How does a binder cover a hydrophobic patch that is ringed with charges? That is the problem posed by this ATP-cone domain-containing protein from Candidatus Woesebacteria, whose helices present leucine, valine and alanine among acidic side chains and lysines. Every structure and outcome here is a computed prediction, untested by experiment.

The target sequence: MGILRVKKKDGSEEDFDKGKITAGVIKSGASEEEAEKVVQEVEIWANTVEGGVVSTDEIAAKVVESLLGVNLKASTSFEEYRKTKTSESN

The starting minibinder, 89 residues long: MSEKERREREEEAEALRRLLAYYIHNAFVENGGPTPEERRALEKIMENAKELGIASEESERKIEALKREARRNPGMSEEEVLEKVSRIL

In silico complex, binder last:
Amino acid sequence: MGILRVKKKDGSEEDFDKGKITAGVIKSGASEEEAEKVVQEVEIWANTVEGGVVSTDEIAAKVVESLLGVNLKASTSFEEYRKTKTSESN
Amino acid sequence: MSEKERREREEEAEALRRLLAYYIHNAFVENGGPTPEERRALEKIMENAKELGIASEESERKIEALKREARRNPGMSEEEVLEKVSRIL
């Protein structure tokens, strides 16, 4: 019943989409198995958040924390990918 | 030790430096302090740095001083933080 919402830096909200997390983690160089573990850990954490709203920065920190335990190189690539995506918005 | 292993360790060290700089910048320059998730990420980064052999008790003290400097300097860029982290680790 509790649908998680993601609050972006501009203040807008969107639904939590674990598929986006999976895709981003795989694009960062993680294996499918590693991505599944990361997404599972993020989901468990997100379900503990009272109020059902998380920020994009909180999600990113949790993804990186999880990736540090399984694929250090992917954790760095994940953060770099996010910065490149933001830069391309011009 | 093989060249492959040496190169891999250097890549890991650089990855940790970049992640540390990102989180110090995001948590202390951009915001007034880390969220619980950011704090855990910072702790795990330092744990990995110790396991890799690039961090010591002295390094930890210098990183804590850098966090304080970052909090006092909202104009510090992520690249400036990375330069400082790279001198420490």

The binder's first helix lays Leu16, Leu19 and Tyr23 across a patch formed by target Ala61, Val64, Leu68 and Leu72, and its second helix runs alongside. Binder Glu11, Arg18 and Glu78 form salt bridges with target Lys73, Glu80 and Lys83, respectively. We compare each candidate with the baseline, the best design so far.

## Glu37Ala

Could Glu37Ala, in the binder's second helix, weaken the interaction with the target?

Result: Unlikely; it is predicted to strengthen it. Glu37 rests against target Trp45, with its negative charge close to target Glu58. Alanine gives up the tryptophan contact and meets Glu58 without a charge, so relief of repulsion is a plausible explanation. This candidate becomes the baseline.

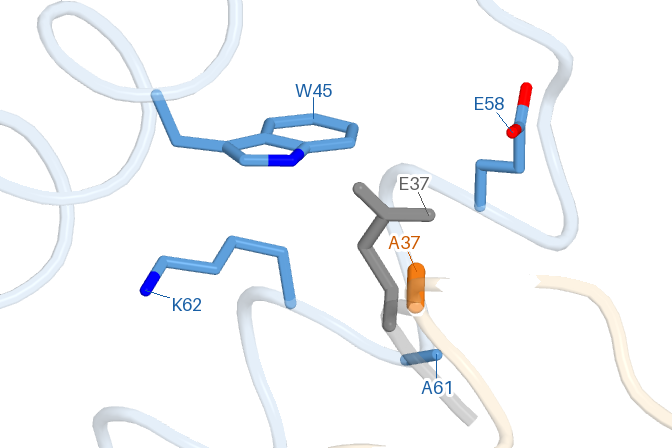
Glu37Ala, with the old side chain gray, the new one orange, and target Trp45, Glu58, Ala61 and Lys62 blue. Here and below, any dashes link polar atoms that lie close in one sampled model; the discussion ignores those that don't recur across predictions.

## Leu42Phe

Can you tell me whether Leu42Phe, also in the second helix, makes this a weaker binder?

Result: Yes, a weaker binder is predicted. Neither side chain keeps steady contact with the target, and binder Ala37 even gains contact with target Ala61, so the contacts do not explain the loss. Leu42 stays.

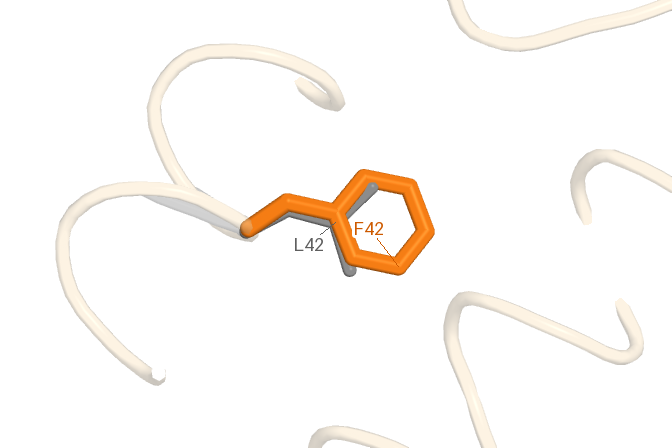
Leu42Phe, with no target residue near enough to draw.

## Ile45Leu

Does Ile45Leu, a turn further along, retain, exceed or fall short of the baseline's binding?

Result: Its predicted binding falls short. Isoleucine only grazes target Leu68, whereas leucine settles against it, but binder Leu16 loses contact with target Leu72. The local gain may cost more valuable packing elsewhere, and we keep Ile45.

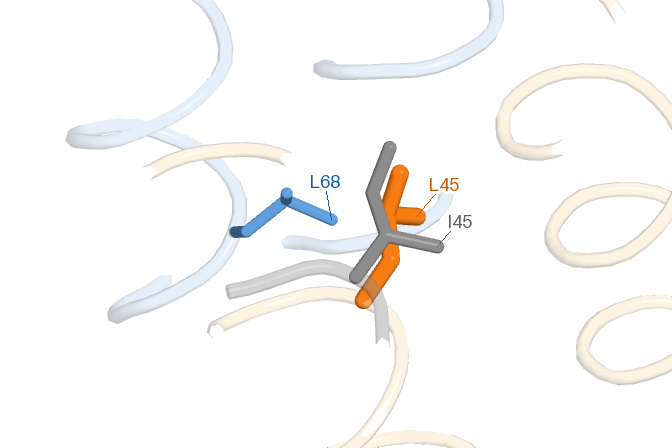
Ile45Leu beside target Leu68.

## Tyr23His

Could Tyr23His, in the first helix, weaken the interaction?

Result: Yes, it is expected to. Tyrosine lies against target Ala61, Val64 and Glu79, and hydrogen-bonds to that glutamate. Histidine preserves the hydrogen bond but loses the packing, which suggests that the larger ring's coverage is what matters. Tyr23 stays.

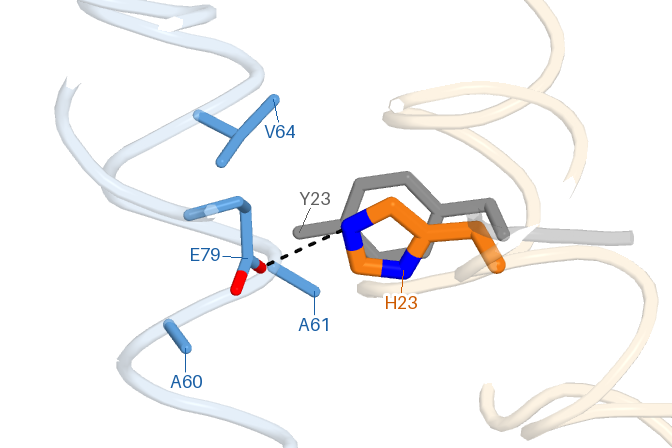
Tyr23His with target Ala60, Ala61, Val64 and Glu79.

## Glu38Lys

I wonder, does reversing a second-helix charge with Glu38Lys make this a weaker binder?

Result: Not weaker; stronger, in fact, by prediction. Glutamate skims target Ala61, and lysine skims both Ala61 and Asp57. Binder Asn48 also comes to rest on target Leu68. No salt bridge appears, but a positive charge may better suit this acidic edge. We carry Lys38 forward.

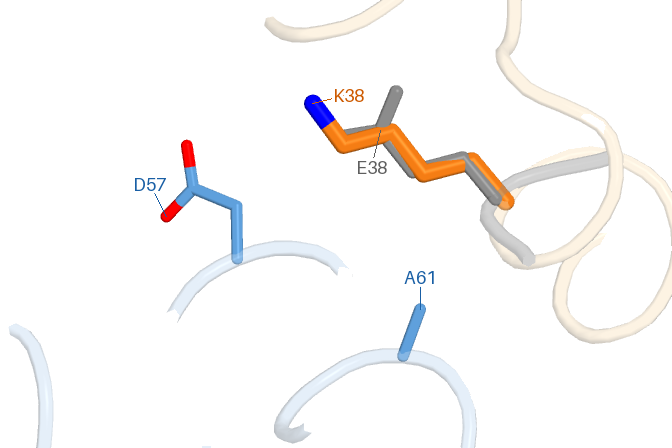
Glu38Lys near target Asp57 and Ala61.

## Asn48Tyr

Will Asn48Tyr, later in the second helix, match, exceed or fall short of the new baseline?

Result: It falls short in modelled binding. Asparagine sits against target Leu68, while tyrosine makes only glancing contact. The ring perhaps cannot fit where the small amide does, and Asn48 stays.

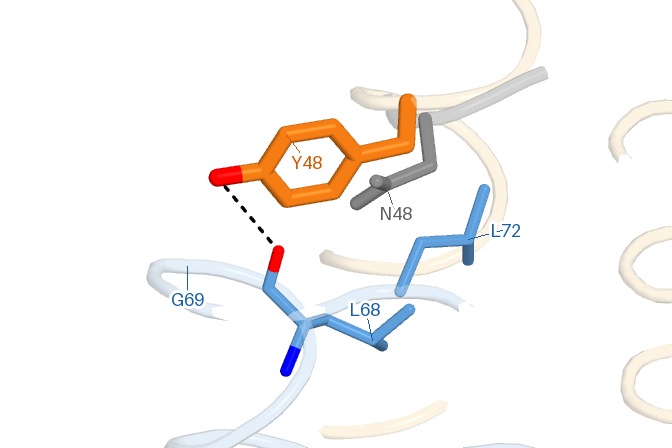
Asn48Tyr with target Leu68, Gly69 and Leu72.

## Tyr22Met

Could Tyr22Met, in the first helix, loosen the binder's hold?

Result: Unlikely; the computed hold is stronger. Tyrosine contacts target Glu79 and Lys83, and methionine adds Glu80, perhaps because a flexible chain fits better along these residues' carbon stems. Elsewhere, binder Glu8 gains a salt bridge to target Lys73, while binder Tyr23 loses its hydrogen bond to Glu79. Met22 joins the baseline.

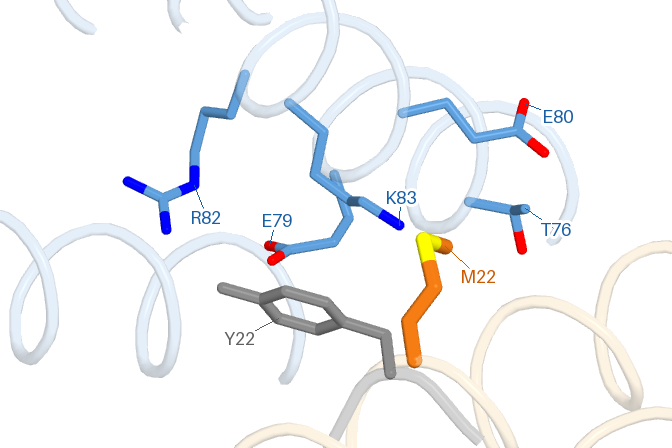
Tyr22Met among target Thr76, Glu79, Glu80, Arg82 and Lys83.

## Leu16Phe

Would you say that Leu16Phe, in the same helix, makes a weaker binder?

Result: Yes, it is predicted to be far weaker. Both side chains contact target Leu72, but with phenylalanine, binder Asn48 leaves target Leu68 and Leu72, and binder Glu8 loses its salt bridge. The bulkier ring may wedge the neighboring surfaces apart. Leu16 stays.

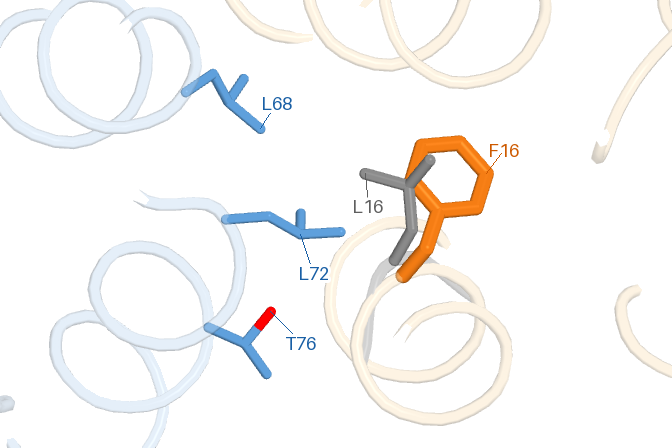
Leu16Phe with target Leu68, Leu72 and Thr76.

## Leu16Tyr

Does Leu16Tyr retain, exceed or fall short of the baseline's binding?

Result: Its predicted binding falls far short. Tyrosine also reaches target Leu72, and the same Asn48 packing and Glu8 bridge disappear. A new hydrogen bond from binder Asn48 to the backbone of target Leu68 does not compensate. Both rings seem too bulky here, so we keep leucine.

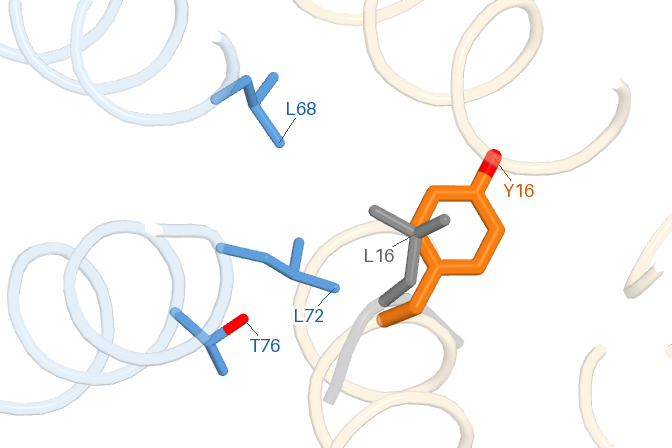
Leu16Tyr with target Leu68, Leu72 and Thr76.

## Met22Glu

Could Met22Glu, in the first helix, weaken the interaction?

Result: Yes, the modelled interaction weakens. Of methionine's packing partners, only target Lys83 remains, and the new carboxylate sits near target Glu79. Binder Glu8 and Glu11 lose their bridges to target Lys73, and binder Ala15 loses its backbone hydrogen bond to target Thr76. Repulsion may be unsettling the whole helix. Met22 stays.

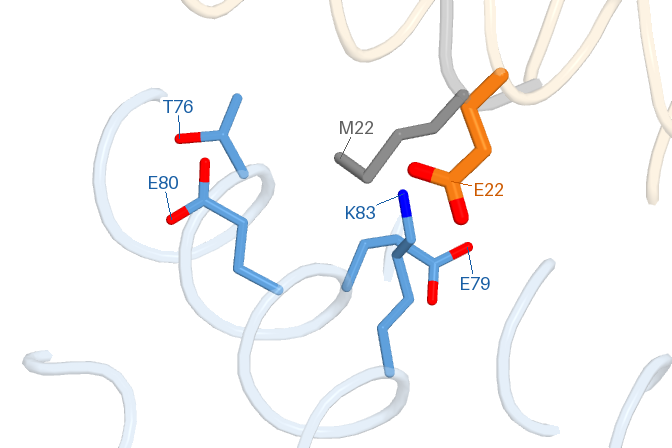
Met22Glu among target Thr76, Glu79, Glu80 and Lys83.

## Glu12Leu

Can you tell me whether Glu12Leu, earlier in that helix, makes a weaker binder?

Result: Not weaker, just about equivalent in the prediction. Either side chain lies against target Leu72 and Lys73, suggesting that this contact needs no charge. Binder Glu8 loses its bridge at little apparent cost. The baseline keeps Glu12.

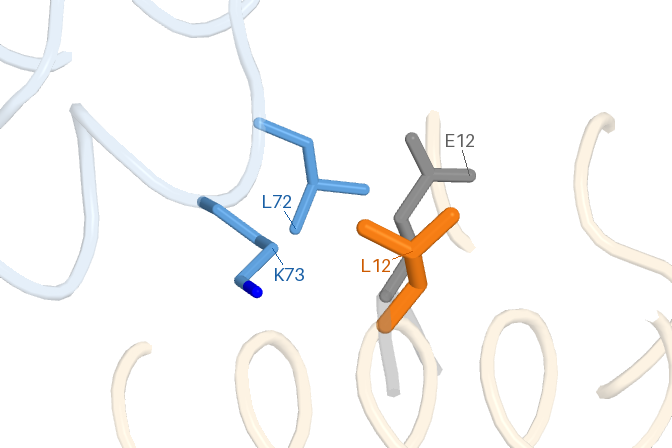
Glu12Leu beside target Leu72 and Lys73.

## Glu11Asp

Does shortening the neighboring side chain with Glu11Asp retain, raise or lower binding?

Result: Predicted binding is roughly retained. Glutamate forms a salt bridge with target Lys73, which aspartate scarcely reaches. That bridge appears dispensable, possibly because binder Glu8 pairs with the same lysine. Glu11 stays.

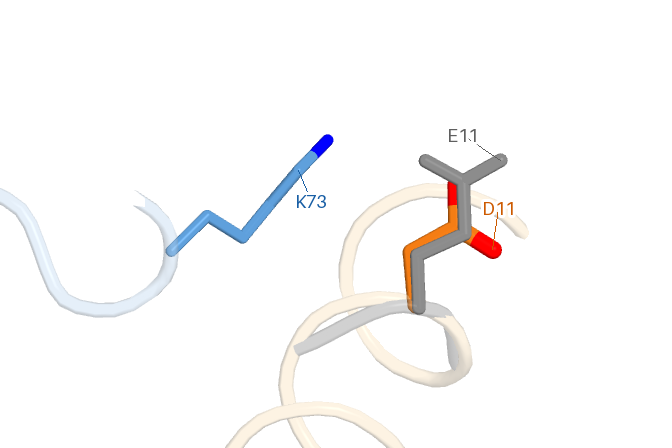
Glu11Asp beside target Lys73.

## Ala41Arg

Could Ala41Arg, in the second helix, weaken the interaction?

Result: Yes, and the predicted loss is large. Alanine lightly brushes target Ala61, Glu65 and Leu68. Arginine presses on Ala61, and both it and binder Lys44 form salt bridges with Glu65. Yet binder Tyr23 loses Ala61, and binder Glu12 loses target Leu72. The long side chain probably displaces packing worth more than the new bridges. We keep Ala41.

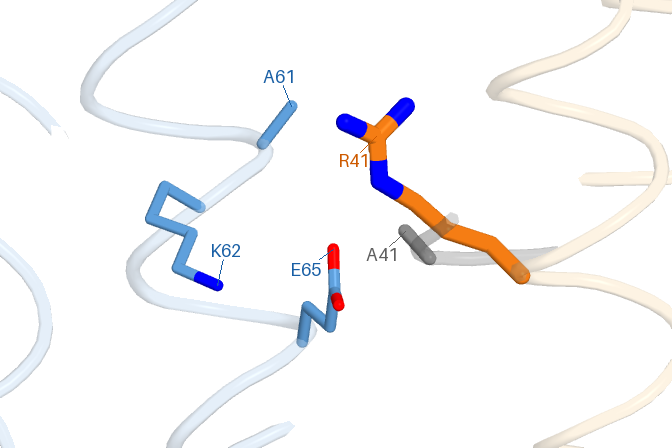
Ala41Arg with target Ala61, Lys62 and Glu65.

## Leu19Tyr

I wonder, does Leu19Tyr, in the first helix, make this a weaker binder?

Result: Yes, a much weaker one is predicted. Leucine nestles among target Val64, Leu68, Thr76 and Glu79. With tyrosine, the modelled placement is too uncertain to describe contacts, so crowding at the center of the site is only an inference. Leu19 stays.

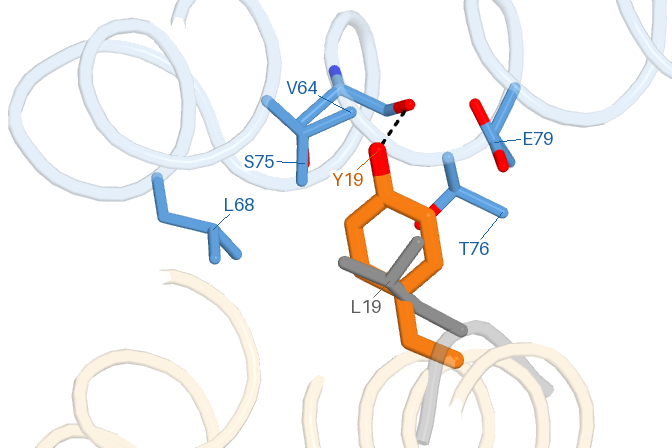
Leu19Tyr with target Val64, Leu68, Ser75, Thr76 and Glu79.

## Arg40His

Will Arg40His, in the second helix, match, exceed or fall short of the baseline?

Result: It about matches it in computed binding. Arginine's salt bridge with target Glu65 gives way to faint histidine contacts with target Lys62 and Glu65. This bridge, too, seems to contribute little. Arg40 stays.

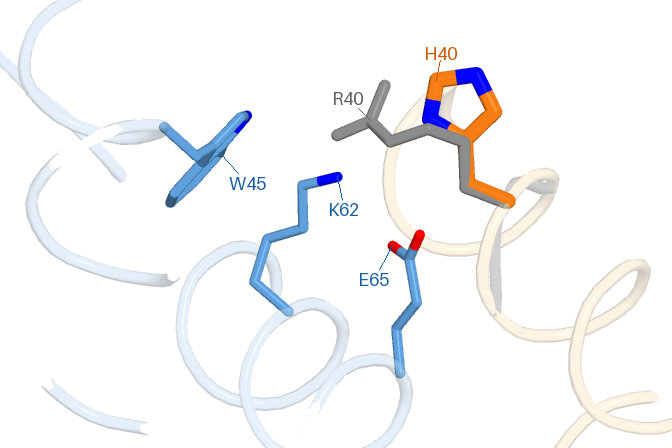
Arg40His near target Trp45, Lys62 and Glu65.

## Glu8Tyr

Could Glu8Tyr, early in the first helix, weaken the interaction?

Result: Unlikely; it is expected to stay similar. Tyrosine leans on target Lys73 where glutamate forms a salt bridge, so this position appears to tolerate either chemistry. The baseline keeps Glu8.

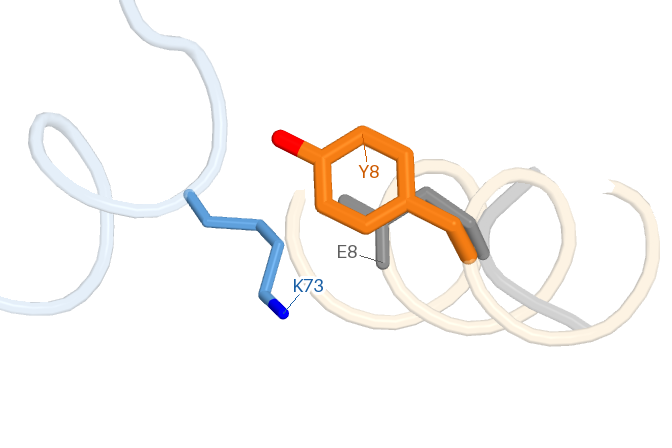
Glu8Tyr beside target Lys73.

## Lys38Trp

Would you say that Lys38Trp, in the second helix, makes a weaker binder?

Result: Yes, weaker by prediction. Where lysine only skims the surface, tryptophan rests on target Ala61 and hydrogen-bonds to the backbone of target Asp57. Binder Tyr23 also regains its hydrogen bond to target Glu79. These gains do not explain the loss, but a preference for positive charge would fit lysine outperforming both glutamate and tryptophan. Lys38 stays.

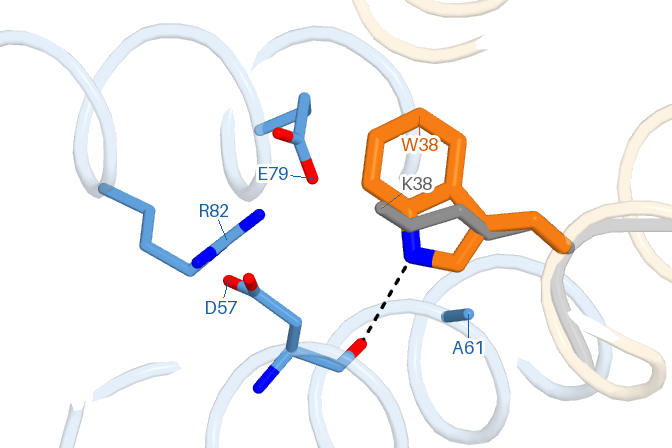
Lys38Trp with target Asp57, Ala61, Glu79 and Arg82.

## What does this target want?

The best design carries the substitutions Glu37Ala, Glu38Lys and Tyr22Met. It is predicted to bind far better than the starting design, with a confidently modelled interface.

Its sequence: MSEKERREREEEAEALRRLLAMYIHNAFVENGGPTPAKRRALEKIMENAKELGIASEESERKIEALKREARRNPGMSEEEVLEKVSRIL

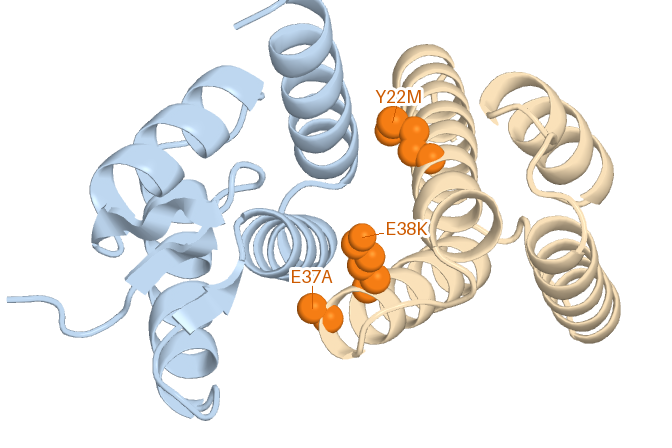
The final complex, with the target pale blue, the binder pale orange and the substituted side chains as orange spheres.

The predictions favor a closely fitted core on the binder's first helix: Leu16 against target Leu72, Leu19 against target Val64 and Leu68, and Tyr23 over target Ala61 and Val64. Beside them, flexible, uncharged Met22 suits target Glu79, Glu80 and Lys83. On the second helix, they favor small Ala41, Ile45 over leucine, and compact Asn48, with neutral Ala37 and positive Lys38 facing the target's acidic Glu58 and Asp57.

Binder positions 8, 11, 12 and 40 each tolerate the substitution tried, and their individual contacts appear more negotiable than the core. The predictions disfavor aromatic rings at binder positions 16, 19, 38, 42 and 48, a smaller ring at 23, a long side chain at 41, and negative charge at 22, 37 or 38. Above all, they favor preserving the fit over the hydrophobic patch while keeping acidic side chains away from the target's own.